Designing a nanobody against a RidA family protein from Xanthomonadales

Target sequence: MSRHLFLVAALAAMSGCASTALQPERTCFHSMEQLEQDIGFCQAVRSGNTLHVSGVSAGGTMDSAVRSVYARLDEILEANGLSSANVVRETVFATDLDAFIENKSIRREFYGTSLPAASWVQVQRLYLPSYVVEVELTAEYAK

Starting nanobody (VHH), numbered sequentially along the chain: DVQLVESGGGLVQPGGSLRLSCAASESLSRLYSMAWYRQGPGEQRELVAVITSRRKISYADSVKGRFTISRDNAKNMVYLLMSNLRPEDTAVYYCNRVNYEPWGQGTQVTVSS

Predicted complex (target, then binder):
Amino acid sequence: MSRHLFLVAALAAMSGCASTALQPERTCFHSMEQLEQDIGFCQAVRSGNTLHVSGVSAGGTMDSAVRSVYARLDEILEANGLSSANVVRETVFATDLDAFIENKSIRREFYGTSLPAASWVQVQRLYLPSYVVEVELTAEYAK
Amino acid sequence: DVQLVESGGGLVQPGGSLRLSCAASESLSRLYSMAWYRQGPGEQRELVAVITSRRKISYADSVKGRFTISRDNAKNMVYLLMSNLRPEDTAVYYCNRVNYEPWGQGTQVTVSS
């Protein structure tokens, strides 16, 4: 008489867990899918409970550029079910950091009382020579 | 591609008012941050007002207190009410989604006596 072995159920459960652990879960969000596919990036990537937002750049005067960047970041966050209150990390790249600092009140209006970890650095060049500021974010979903 | 048509520009005296309109060819504006920009002679295009999908509004310091942006998502319209106009407000005015490359033809505003 053959013994009934529960090894198949245990192996199936362990195989299911191992298979899940082998592939990271991620979702690509595109704002301008054709352009982003051609260059090779996502406007945002959700990885587990974290949203990684690609840098948003703008040109013109620093005042105008900062206003447009944070308005665009708000749009991206909303499309992903988040707000500035979910942002935990911000990095600012500016070609003229003093000009960005002069416009920091625009940034403060975006965050209100929900303050992120932040770095602000001067760079010599952004993707296009006309760009003066770029801002990238990391945000977290509520549990 | 979404097409944006600006209108309502014209010649106005200092201290006067104008209302600019922006019509979108499709349901552009509900999920997008929309803005008015302007470009004066020999100048870079600058953002003067922005309204987000959540109705947050921001103005350039040069127009704060004089200009009012609004949107009507049901009609796919964005508006700019300009009051107490000054000669330095003379420019071509453009409506667009923020950080979007294609531009309309704009509408000329000239403030002159």
């Amino acid at each position: 008489m053959s013994r009934h072995l529960f090894l198949v159920a245990a192996l199936a459960a362990m195989s299911g867990c191992a298979s899940t652990a082998l592939q990271p879960e991620r979702t690509c969000f595109h704002s301008m899918e054709q352009l982003e596919q051609d260059i090779g990036f996502c406007q945002a990537v959700r990885s587990g409970n974290t949203l990684h937002v690609s840098g948003v750049s703008a040109g013109g005067t620093m005042d105008s550029a900062v206003r447009s960047v944070y308005a665009r970041l708000d749009e991206i966050l909303e499309a992903n079910g988040l707000s500035s209150a979910n942002v935990v990390r911000e990095t600012v790249f500016a070609t003229d950091l003093d000009a960005f600092i002069e416009n920091k009140s625009i940034r403060r209006e975006f965050y209100g009382t929900s303050l992120p970890a932040a770095s602000w650095v001067q760079v010599q060049r952004l993707y296009l020579p006309s760009y003066v500021v770029e801002v990238e974010l990391t945000a977290e979903y509520a549990k | 591609d979404v097409q944006l048509v600006e209108s309502g520009g014209g010649l106005v005296q200092p201290g006067g008012s104008l209302r600019l309109s922006c019509a979108a060819s499709e349901s552009l504006s509900r999920l997008y941050s929309m803005a008015w920009y302007r470009q004066g002679p020999g100048e870079q295009r600058e953002l003067v007002a922005v309204i987000t999908s959540r109705r947050k509004i921001s103005y350039a310091d040069s127009v704060k207190g004089r200009f009012t942006i609004s949107r009507d998502n049901a009609k796919n319209m964005v508006y700019l009410l300009m009051s107490n106009l000054r000669p330095e407000d003379t420019a071509v005015y453009y409506c667009n989604r923020v950080n979007y490359e294609p531009w309309g033809q704009g509408t000329q505003v000239t403030v002159s006596s």

All structures and outcomes described here are computed predictions, and none comes from an experiment.

1. What does the swap E101L, in the binder's CDR3, do to the starting design? Result: Predicted affinity is essentially unchanged, so the starting design remains the parent, the best design so far. Neither glutamate nor leucine keeps a steady contact with the target, which may explain why the charge matters little. Elsewhere, binder L31 comes to rest against target E78, while binder Y32 loses its packing with target E75.

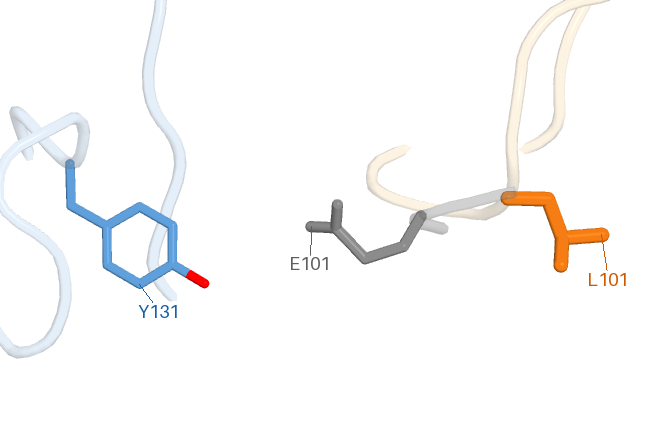
The E101L site near target Y131, with the old side chain in gray, the new one in orange and the target in blue. Only one of the repeated predictions is pictured each time, with dashes for its possible hydrogen bonds; some don't hold up in repeat predictions, and the text doesn't count them.

2. How does a variant with R30S in CDR1 fare? Result: The swap is predicted to be tolerated, with no gain, and is not kept. R30 has no lasting partner on the target, and serine only grazes target E78, so little seems to be at stake. Binder L31 and T52 gain packing against target E78 and A71, respectively, while binder Y32 loses its hold on target E75.

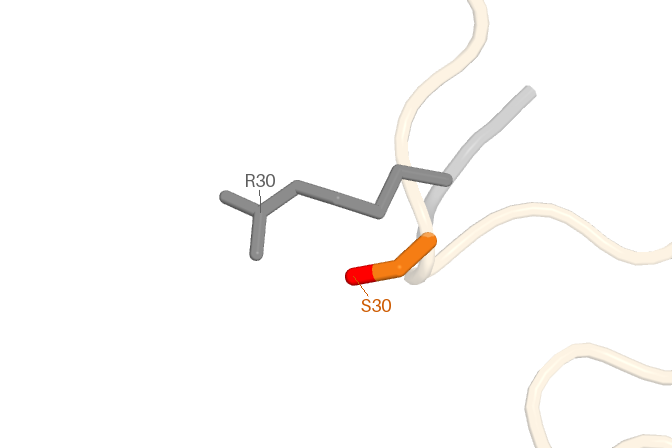
The R30S site, with no target residue near enough to be drawn.

3. What follows from N99I in CDR3? Result: Predicted affinity increases, and this variant becomes the parent. Asparagine hydrogen-bonds to target S68 and the backbone of target S57, and lies against target R72. Isoleucine gives up those bonds but packs against target A58, S68, V69 and R72, with its backbone bonding to R72. This partly nonpolar patch seems better served by a hydrophobic side chain than by an amide. Binder Y37 and R97 also gain hydrogen bonds to target S68 and S31, respectively.

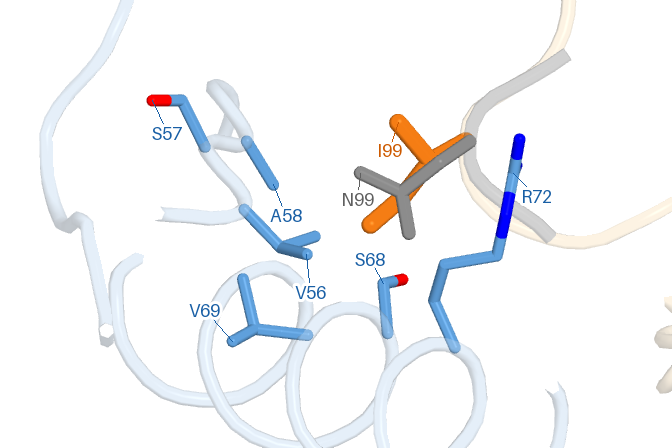
N99I among target V56, S57, A58, S68, V69 and R72.

4. How does S53N+Y100L, in CDR2 and CDR3, compare with the parent? Result: It brings a large predicted loss and is dropped. S53 hydrogen-bonds to target E78, which asparagine only brushes, whereas L100 sits more closely against target M32 than tyrosine does. Binder V50 gains contact with target A71, but binder S33 loses its contacts there, and binder R54 loses a salt bridge to target D74. The lost polar bonds may outweigh the new packing, though neither swap can be blamed alone.

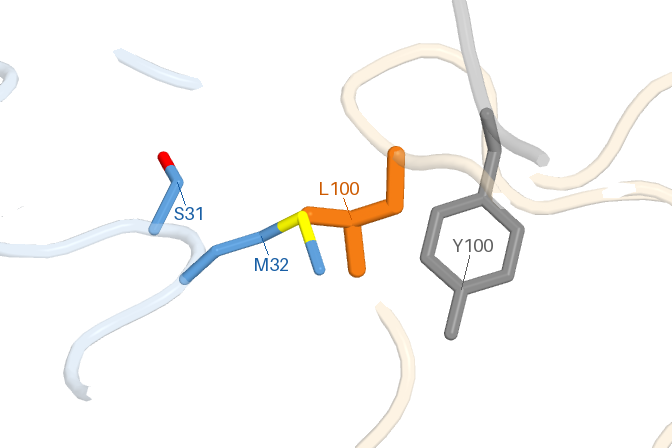
Y100L beside target S31 and M32.

5. What is the effect of S33I in CDR1? Result: The calculation strongly disfavors it, and the parent stays. Serine nestles against the target helix at A71 and hydrogen-bonds to that residue's backbone, while its own backbone bonds to target E75. The variant cannot be placed reliably on the target. Isoleucine has no side-chain hydrogen bond to offer, and its branched shape may fit poorly so near the helix.

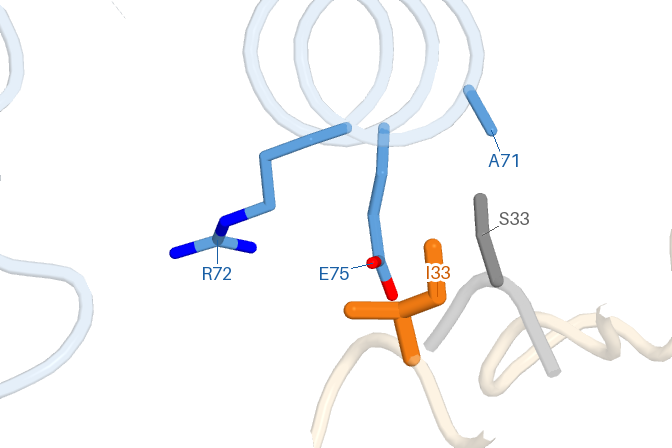
S33I with target A71, R72 and E75.

6. What happens with Y59W+V98W, which puts tryptophan into both CDR2 and CDR3? Result: Predicted affinity decreases sharply, so neither swap is kept. In the parent, Y59 bonds through its backbone to target R67, and V98 fits against target A71 and R72, with a backbone bond to the latter. No dependable binding arrangement emerges for the variant. Crowding at binder position 98 is plausible, but this pair does not separate the two effects.

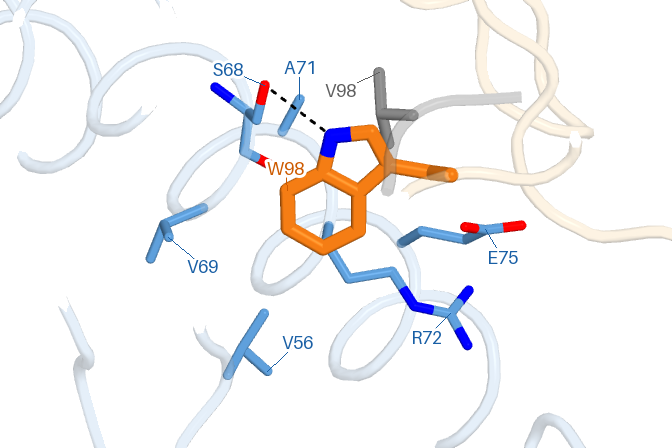
V98W with target V56, S68, V69, A71, R72 and E75.

7. How does the design respond to Y32E in CDR1? Result: The swap is predicted to be highly damaging and is discarded. Y32 makes only a glancing contact with target E75 in this parent, and the variant's placement is uncertain, so contacts alone do not explain the loss. One possibility is repulsion between the new glutamate and the target's acidic D74, E75 and E78.

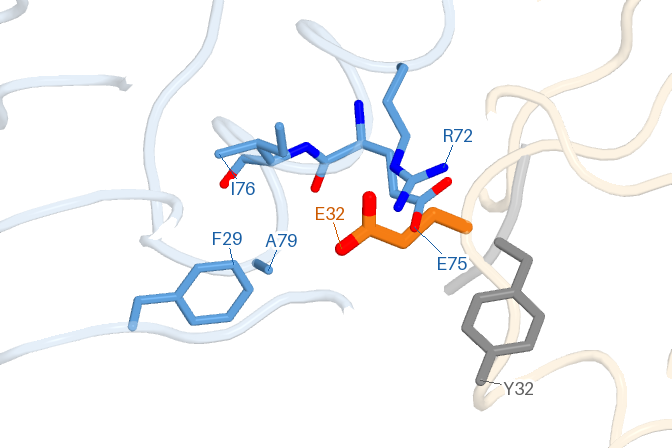
Y32E laid onto the parent's pose, near target F29, R72, E75, I76 and A79.

8. Does I99L, an exchange of isomers in CDR3, change the prediction? Result: Predicted affinity holds about level, and the parent keeps I99. Leucine retains packing against target A58, S68 and R72, but lacks isoleucine's contact with target V69 and its backbone bond to R72. Binder V98 picks up target S68, while binder R97 loses its bond to target S31. The patch appears to accept either hydrophobic shape.

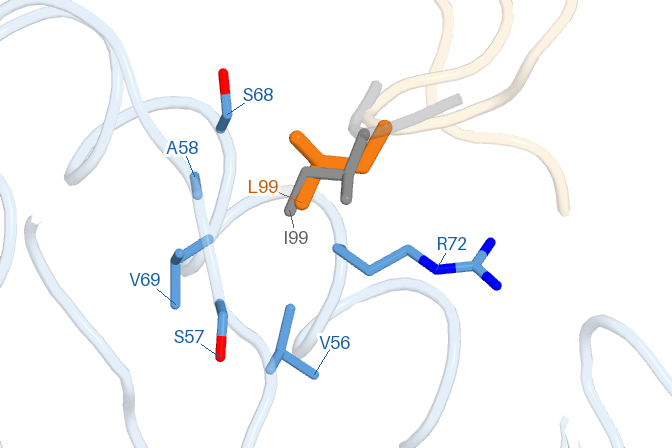
I99L among target V56, S57, A58, S68, V69 and R72.

9. What does I99R do at the same CDR3 position? Result: A large predicted loss follows, and isoleucine stays. The parent's packing against target A58, S68, V69 and R72 gives way to a complex that cannot be modelled with confidence. A long, positive side chain probably suits neither the nonpolar part of this patch nor the charge of target R72.

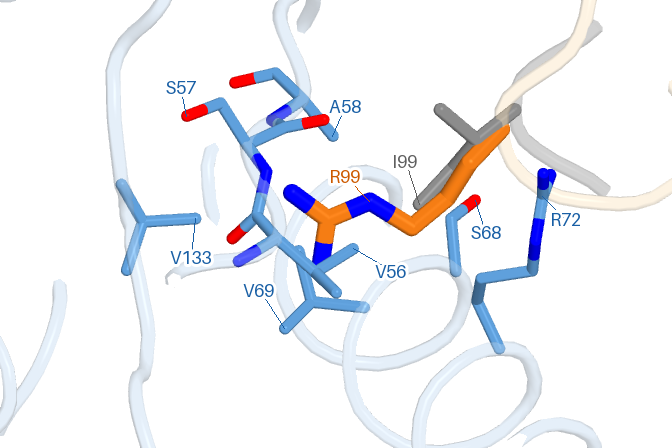
I99R laid onto the parent's pose, with target residues including A58, S68, V69 and R72.

10. How does S33D in CDR1 turn out? Result: Predicted affinity decreases steeply, and the swap is not adopted. The variant has no trustworthy bound structure to show what replaces serine's contacts with target A71 and E75. Charged aspartate cannot donate a hydrogen bond as serine's hydroxyl can, and target D74 and E75 may repel it.

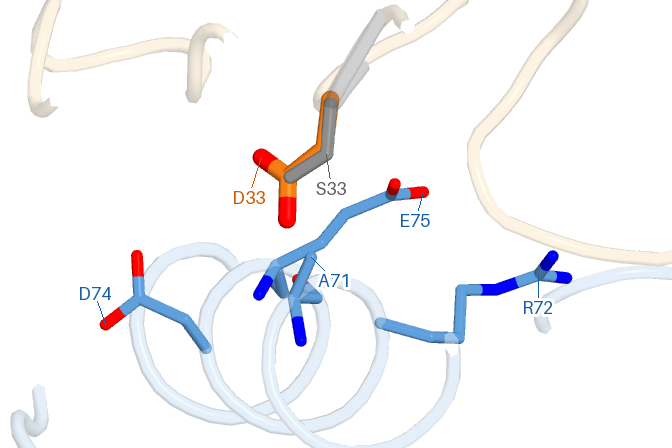
S33D laid onto the parent's pose, beside target A71, R72, D74 and E75.

11. What comes of the single CDR3 swap V98Y? Result: It is heavily disfavored by the calculation, leaving the parent unchanged. Valine lies against target A71 and R72, whereas the tyrosine variant finds no reliable position. Together with the V98W pair, this suggests that the space against the helix suits a compact side chain and is too tight for an aromatic ring.

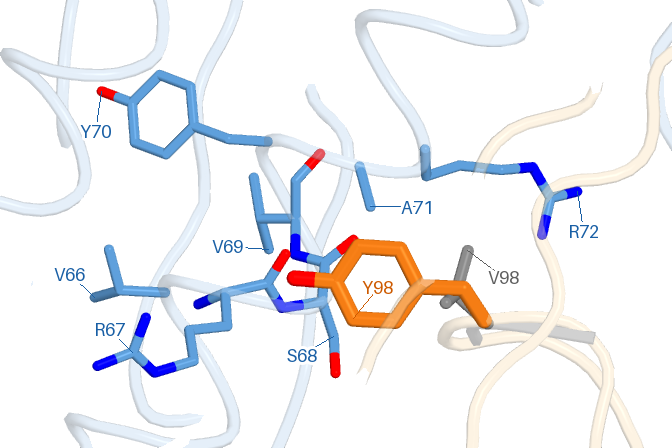
V98Y laid onto the parent's pose, alongside target residues V66 through R72.

12. What is the outcome of S33H in CDR1? Result: The swap is predicted to be advantageous and joins N99I in the new parent. Where serine bonds to the backbone of target A71, histidine hydrogen-bonds to target D74 and packs against D74 and E75. A ring that can donate a hydrogen bond plausibly suits this acidic stretch in a way isoleucine and aspartate do not. Binder Y32 also settles against target E75, E78 and A79. In exchange, binder L47 loses packing with target S68, and binder R54 loses packing with target E78 and a bond to the backbone of target L82.

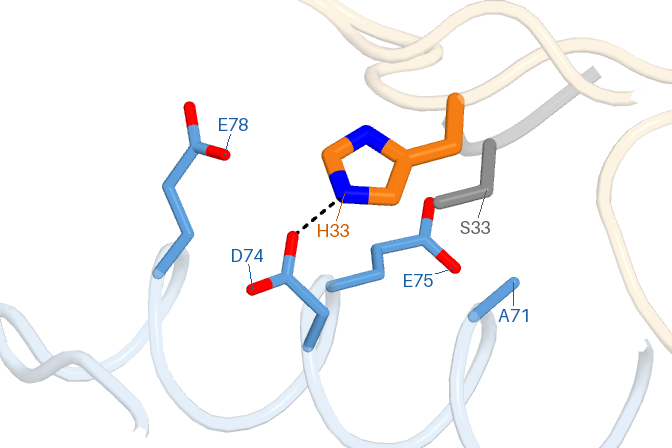
S33H with target A71, D74, E75 and E78.

13. How does R30S+E101L, in CDR1 and CDR3, fare on this parent? Result: The pair gives a predicted gain, and both swaps are carried forward. Neither new residue steadily touches the target, and of the old ones only E101 skims target M32, so direct contacts do not explain the result. Binder L31 and L47 gain packing with target E78 and S68, respectively, and binder H33 adds a backbone bond to target E75, while binder Y32 loses its recent packing. Each swap alone is neutral in the starting design, so the gain may depend on their pairing or on the changed parent.

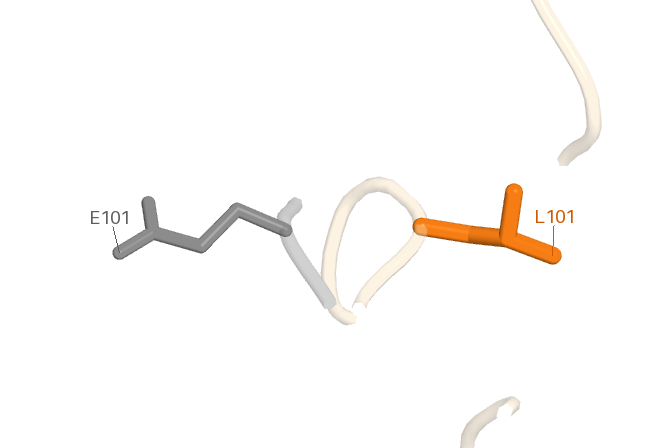
E101L with the previous binder laid onto the new pose and no target residue near enough to be drawn.

14. What does S58Y in CDR2 do? Result: Predicted affinity decreases greatly, and the parent retains serine. S58 hydrogen-bonds to target R67, but the variant's contacts cannot be assigned with confidence. Tyrosine also carries a hydroxyl, though much farther from the backbone, so it may miss that bond and crowd the arginine.

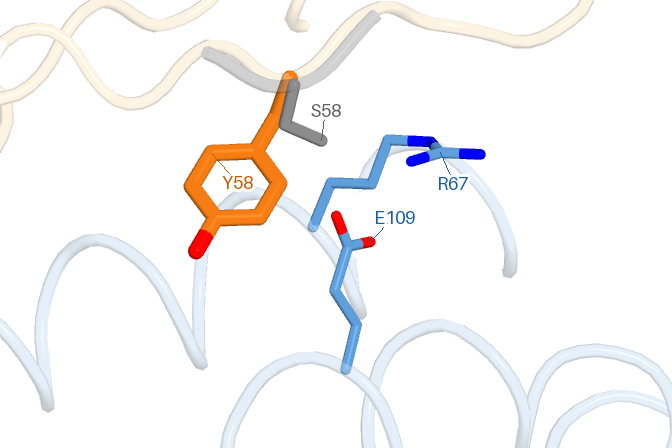
S58Y near target R67 and E109.

15. Where does Y59S+R97Y, in CDR2 and CDR3, leave the design? Result: The pair is predicted to be severely damaging and is not kept. In the parent, Y59 makes a backbone bond to target R67, and R97 lies against target E75 in a salt bridge. The variant yields no convincing bound arrangement. Losing that charge pair is a likely contributor, but removing the ring at position 59 could matter too.

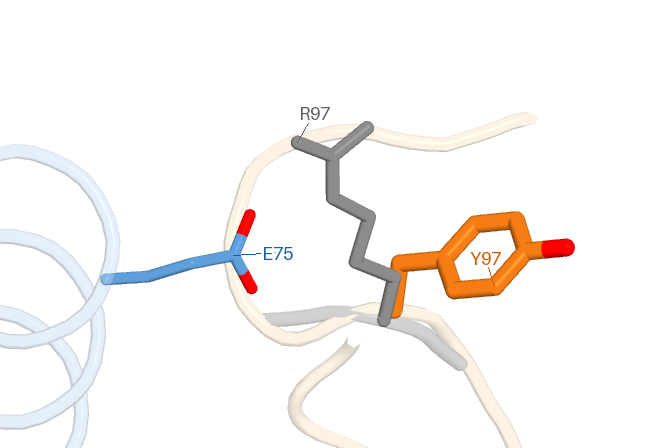
R97Y laid onto the parent's pose, beside target E75.

The best design overall is variant 13, which carries R30S+S33H+N99I+E101L and shows a large predicted gain over the start, with a confidently modelled interface.

Final sequence: DVQLVESGGGLVQPGGSLRLSCAASESLSSLYHMAWYRQGPGEQRELVAVITSRRKISYADSVKGRFTISRDNAKNMVYLLMSNLRPEDTAVYYCNRVIYLPWGQGTQVTVSS

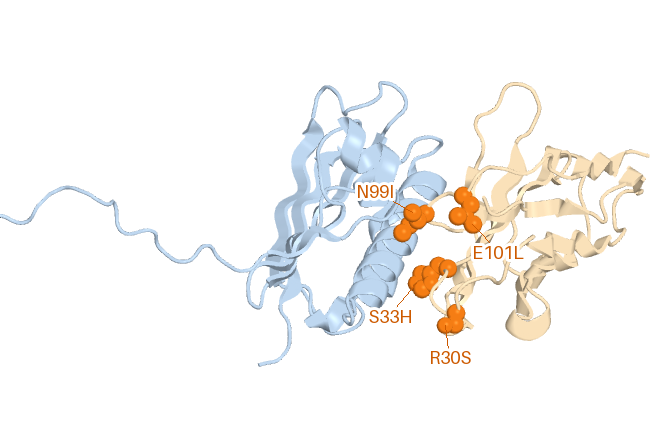
The whole final complex, with the target in pale blue, the binder in pale orange and the side chains changed by R30S+S33H+N99I+E101L as orange spheres.

The predictions favor a binder that follows the target's helical surface from S64 to E78 and matches its chemistry along the way. At the acidic end they favor hydrogen-bond donors and positive charges: binder H33 meets target D74 and E75, binder R97 pairs with target E75, and binder S53 and R54 engage target E78. Near target A71 and R72, they favor a compact valine at binder position 98 and an aliphatic residue, isoleucine or leucine, at 99. In the final model I99 still touches target R72 but otherwise lies against target S31, M32, E75 and I76, so its exact seat is less certain.

At the other end, target R67 is held by the binder's small S58, the backbone of Y59 and a salt bridge from framework D61, with framework L47 packed alongside. Binder S30 and L101 are favored together, although neither makes a steady contact.

The calculations disfavor acidic residues at binder positions 32 and 33, isoleucine at 33, tyrosine at 58, aromatic bulk at 98 and arginine at 99. Swaps at 53, 59, 97 and 100 appear only in disfavored pairs, so keeping those residues is the cautious choice, though their separate contributions remain unresolved.